# Fitting a nanobody to an S1C protease

An aspartate on one of the target's loops stood out at this site, ringed by arginines and serines from the starting nanobody. The target was an S1C family serine protease from Micromonospora maritima, possibly a single domain of it.

Target sequence: MAWTDRRRRPVHALRSAATAIRVVPAATGTIDSFSAGVGGVSSSVVTVTADGADGSALGSGIVLDTDGLILTNAHVVAAGSRFSVRLADGRTASATLVGSDAAADIALLRAGDLAGLTPAVLGSDATLRVGDAVLAFGSPLGLAGTVTSGIVSALDRPVDDMTGLIQTDAAINHGNSGGALVDTAGRVVGINVAIATTGQDEGSIGLGFAIPVDTVRAVVTRLTRGEEPA

Starting nanobody: QVQLQESGGGLVQAGGSLRLSCAASGRTSSIVLMAWFRQTPGKEREFVAAIDPVLGNTLYADSVKGRLTISRGNAKNTVSLQMNVLKPDDTAVYYCAANTLRGGLSSEYWGQGTQVTVSS

Every structure and effect on binding here came from computation rather than experiment. Numbering runs sequentially along each chain, not by an antibody scheme.

## 1. Ser29 and Leu101

We began with serine 29 to histidine and leucine 101 to tyrosine. This design seemed, in prediction, to bind far less strongly than the starting nanobody.

Ser29 in CDR1 had hydrogen-bonded to that aspartate, the target's Asp160. Leu101 in CDR3 had nestled against the target's Val159, Val193 and Phe209. No reliable pose emerged, so either a disturbed hydrogen bond or a crowded hydrophobic patch could have been responsible.

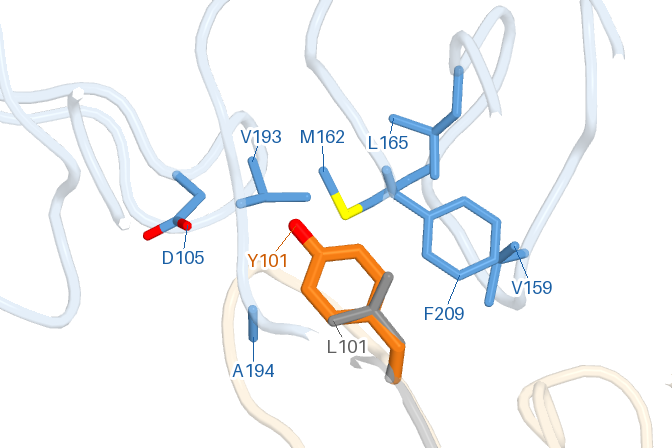
Leucine 101 to tyrosine, overlaid on the earlier pose near target Val159, Val193 and Phe209, with the old side chain gray, the new orange and the target blue. The close-ups each come from a single predicted structure, whose polar contacts are dashed; some don't hold up in repeat predictions, and the text doesn't count them.

## 2. Leu101 and Gly104

With leucine 101 to phenylalanine and glycine 104 to histidine, binding would probably be severely compromised.

Gly104 had only grazed the target's His75 and Asp105. Both replacements put rings into CDR3, perhaps more than it had room for, though the new placement was uncertain.

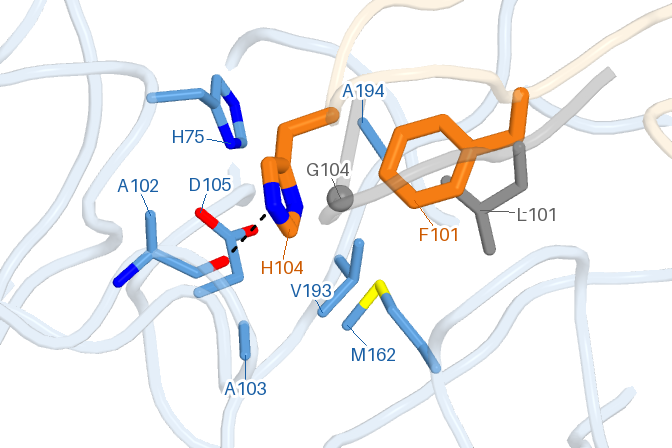
Leucine 101 to phenylalanine and glycine 104 to histidine, near target His75, Asp105 and Val193.

## 3. Leu101, Gly104 and Glu108

Leucine 101 to threonine, glycine 104 to histidine and glutamate 108 to tyrosine together cut predicted affinity sharply.

Glu108 had skimmed the target's Thr197 and Gly199. Threonine offered less hydrophobic surface than leucine, but with several changes and no dependable pose, the cause stayed open.

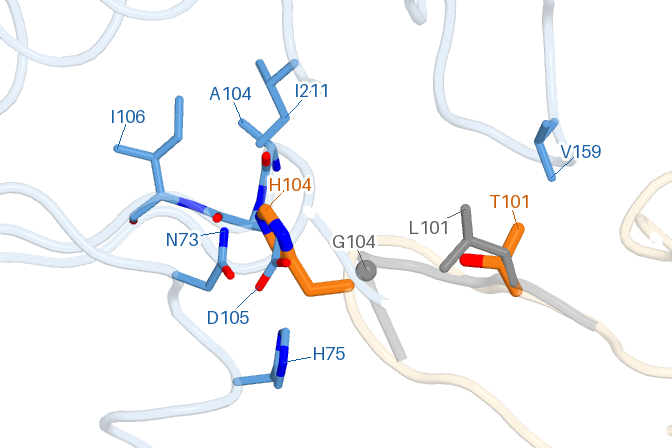
Glycine 104 to histidine and leucine 101 to threonine, overlaid on the earlier pose near target His75, Asp105 and Val159.

## 4. Ser30 and Val54

As I read the prediction, serine 30 to arginine with valine 54 to proline was a loss for binding.

Ser30 had rested against the target's Asp160, and Val54 in CDR2 against its Arg157. Arginine beside an aspartate sounds attractive, but proline restricts the backbone, and the pair yielded no trustworthy pose.

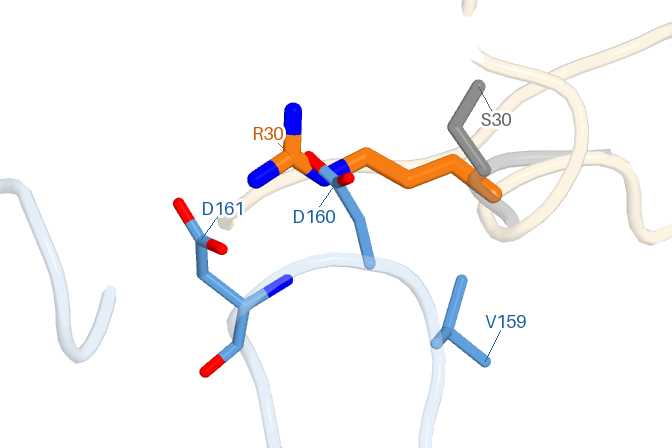
Serine 30 to arginine, overlaid on the earlier pose near target Val159, Asp160 and Asp161.

## 5. Leu33

The leucine 33 to glutamine design appeared, by computation, to bind less strongly than the current lead, still the starting nanobody.

Leu33 in CDR1 had lain against the target's Ile205 and Leu207. A polar amide may have suited these greasy neighbors less well in this setting, although the pose was unresolved.

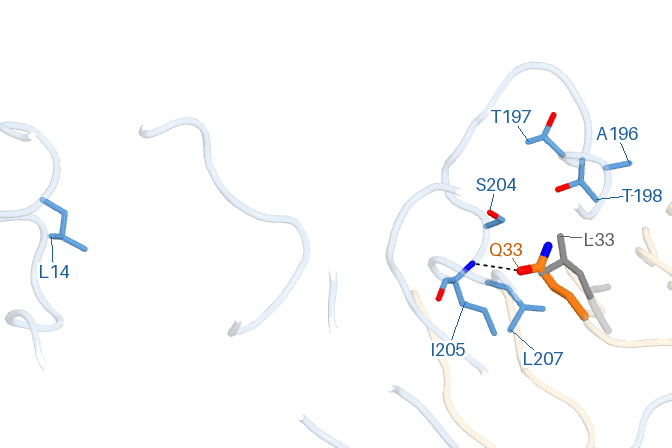
Leucine 33 to glutamine, near target Ile205 and Leu207.

## 6. Asn99

With asparagine 99 to proline, binding would probably be improved. This design became the current lead.

Asn99 had merely brushed the target loop from Ala196 to Thr198, whereas proline packed against Ala196. The binder's Leu59 also reached target Ile205, and its Glu108 hydrogen-bonded to the backbone of target Thr198. Its Leu101 gained target Met162 while losing Phe209. Proline may have steadied CDR3 in a shape that fitted the site.

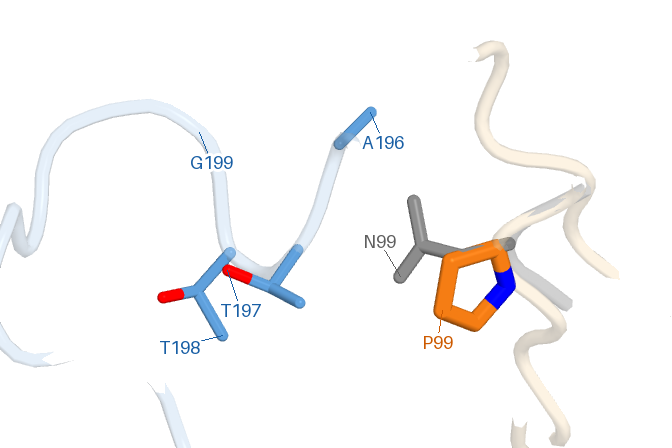
Asparagine 99 to proline, beside target Ala196, Thr197 and Thr198.

## 7. Leu33, Gly103 and Ser106

Leucine 33 to isoleucine, glycine 103 to asparagine and serine 106 to lysine greatly reduced predicted affinity.

Leu33 had met the target's Ile205 and Leu207, and Gly103 had hardly touched the target. Ser106 had packed against target Ile195 and Ala196 and hydrogen-bonded to the latter's backbone. A long lysine might not reproduce that close fit, but no credible pose confirmed this.

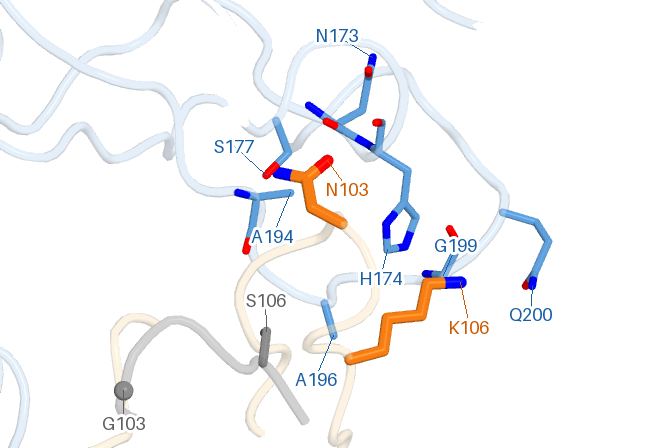
Glycine 103 to asparagine and serine 106 to lysine, overlaid on the earlier pose near target Ala194, Ala196 and Gln200.

## 8. Val54, Ser107 and Glu108

To my eye, valine 54 to alanine, serine 107 to lysine and glutamate 108 to glutamine amounted to a large predicted loss.

Alanine left less side chain to meet the target's Arg157. Ser107 had been peripheral, while Glu108 had held the backbone of target Thr198. The model could not place this design with confidence, and no single replacement could be blamed.

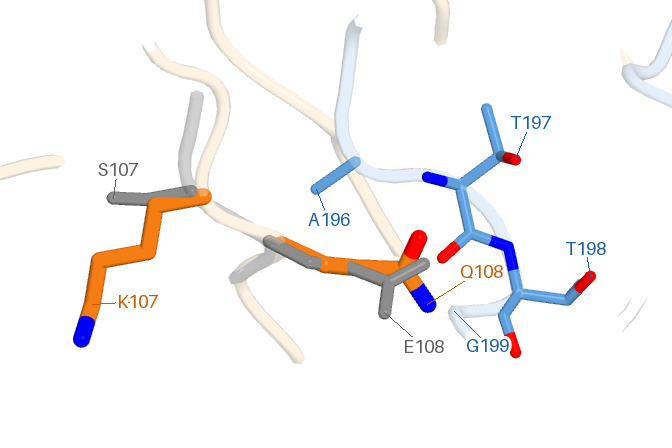
Glutamate 108 to glutamine and serine 107 to lysine, overlaid on the earlier pose near target Ala196 through Gly199.

## 9. Pro53

The proline 53 to histidine design looked likely to bind far less strongly than the current lead.

Pro53 had scarcely reached the target's Arg157, and the new pose was unreliable, so contacts did not explain the result. Perhaps proline's job was to shape CDR2.

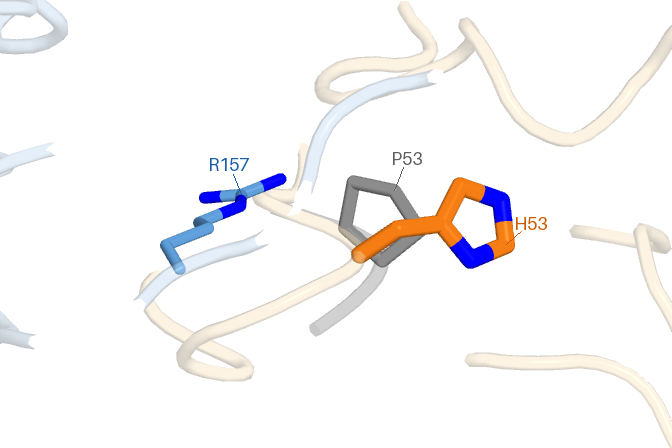
Proline 53 to histidine, overlaid on the earlier pose beside target Arg157.

## 10. Leu59, Leu101 and Glu108

Given leucine 59 to methionine, leucine 101 to phenylalanine and glutamate 108 to tyrosine, binding would probably suffer.

Leu59 had touched the target's Ile205, Leu101 its Val159, Met162, Val193 and Ile195, and Glu108 its Thr197 and Thr198. No firm pose resulted. Every design that altered Leu101 had now fared worse, though none altered it alone.

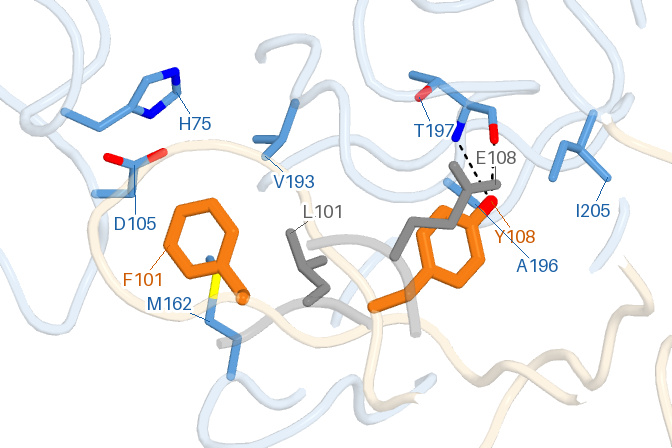
Leucine 101 to phenylalanine and glutamate 108 to tyrosine, near target Met162, Val193 and Thr197.

## 11. Leu59 and Gly103

Leucine 59 to valine with glycine 103 to serine lowered computed affinity steeply.

The shorter valine might have fallen short of the target's Ile205, while serine added a side chain near its Ala102 and Met162. The pose was too uncertain to distinguish these effects.

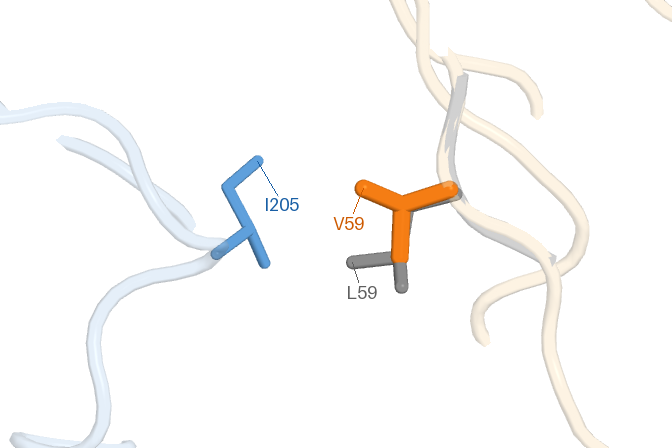
Leucine 59 to valine, overlaid on the earlier pose beside target Ile205.

## 12. Gly103

On my reading, glycine 103 to serine by itself was a large predicted loss.

Serine thus sufficed for a drop like the previous one, leaving valine's role unknown. Gly103 had made only glancing contacts, and no convincing pose appeared. In this version of CDR3, glycine's flexibility may have mattered.

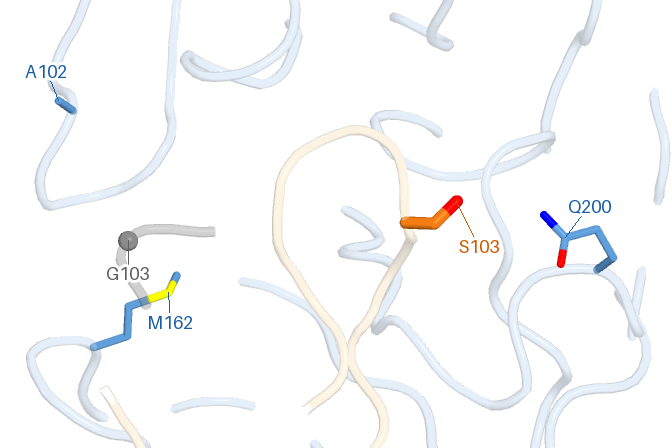
Glycine 103 to serine, overlaid on the earlier pose near target Ala102, Met162 and Gln200.

## 13. Val54 and Glu108

With valine 54 to tyrosine and glutamate 108 to threonine, the modelled design seemed to bind far more strongly. It became the current lead.

Tyr54 kept valine's contact with the target's Arg157 and extended to Pro158, both plausible partners for a broad aromatic ring. Thr108 still packed on target Thr198 but hydrogen-bonded to the backbone of Thr197 instead. The binder's framework Phe37 also reached target Gln200. Neither replacement was tested alone, so the credit was shared.

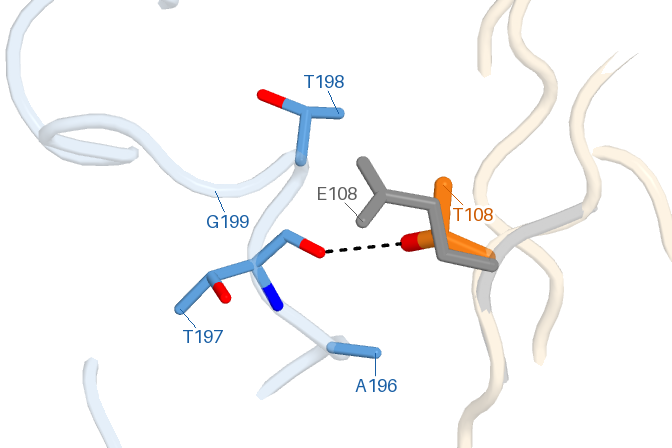
Glutamate 108 to threonine, beside target Ala196 through Gly199.

## 14. Leu33, Gly103 and Leu105

Adding leucine 33 to glutamine, glycine 103 to serine and leucine 105 to isoleucine would probably improve binding. All were carried into the current lead.

Gln33 kept the target's Ile205 but gave up Leu207. Ser103 hydrogen-bonded to target Asp161 through both backbone and side chain, and Ile105, like leucine, leaned on target His75. The binder's Leu101 picked up target Ile195, while its Phe37 lost Gln200 and its Thr108 lost Thr198.

Notice that Gln33 and Ser103 had each lowered predicted binding alone in earlier leads. Their effects apparently depended on the surrounding sequence.

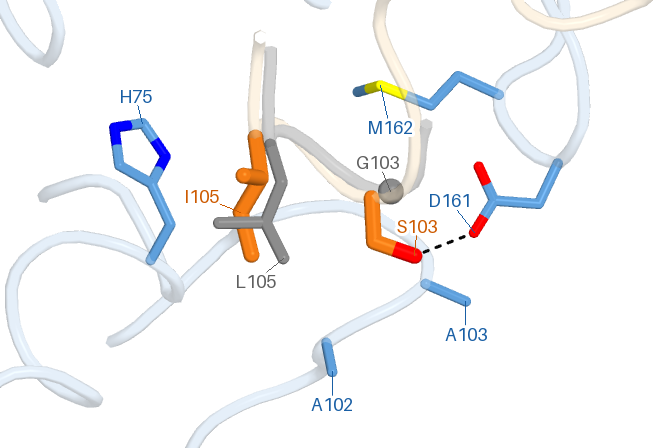
Glycine 103 to serine and leucine 105 to isoleucine, near target His75, Asp161 and Met162.

## 15. Gly104

Glycine 104 to methionine compromised predicted affinity.

The backbone of Gly104 had hydrogen-bonded to the target's His75. Methionine traded that bond for packing against the histidine, and the binder's Leu101 lost target Ile195. This loop position seemed to have little room for bulk, consistent with the earlier His104 designs.

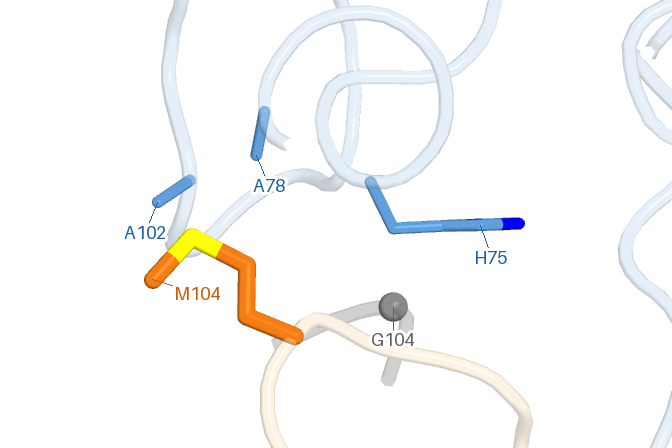
Glycine 104 to methionine, with the old binder overlaid on the new pose near target His75, Ala78 and Ala102.

## What this target wants

Design 14 was the best overall, with a confidently modelled interface and far stronger predicted binding than the start. It carried Gln33, Tyr54, Pro99, Ser103, Ile105 and Thr108.

Final nanobody: QVQLQESGGGLVQAGGSLRLSCAASGRTSSIVQMAWFRQTPGKEREFVAAIDPYLGNTLYADSVKGRLTISRGNAKNTVSLQMNVLKPDDTAVYYCAAPTLRSGISSTYWGQGTQVTVSS

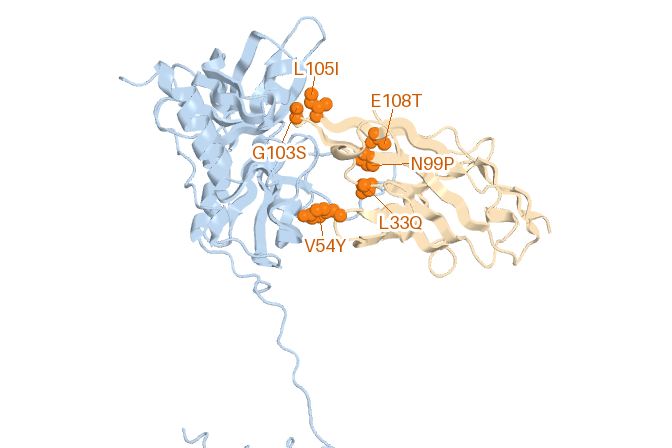
The final complex, with the target pale blue, the binder pale orange and the changed side chains as orange spheres.

The predictions favored aliphatic side chains, the binder's Val32 and Leu101, against the target's hydrophobic patch around Val159, Ile195 and Phe209. Charges found complementary partners: binder Arg27 and Arg102 paired with target Asp160, and binder Asp52 with target Arg157, which also supported the ring of Tyr54.

Small hydroxyl-bearing residues supplied hydrogen bonds, from binder Ser29 and Ser103 to target Asp160 and Asp161, and from binder Ser106 and Thr108 to the target backbone at Ala196 and Thr197. Binder Leu59 and Gln33 covered target Ile205, and binder Ile105 met target His75.

The predictions also favored prolines at binder positions 53 and 99, probably for loop shape. They argued against bulk at 104 and, less directly, against replacing Leu101. Gln33 and Ser103 were favored only in combination with other replacements, so neither should be assumed to transfer alone.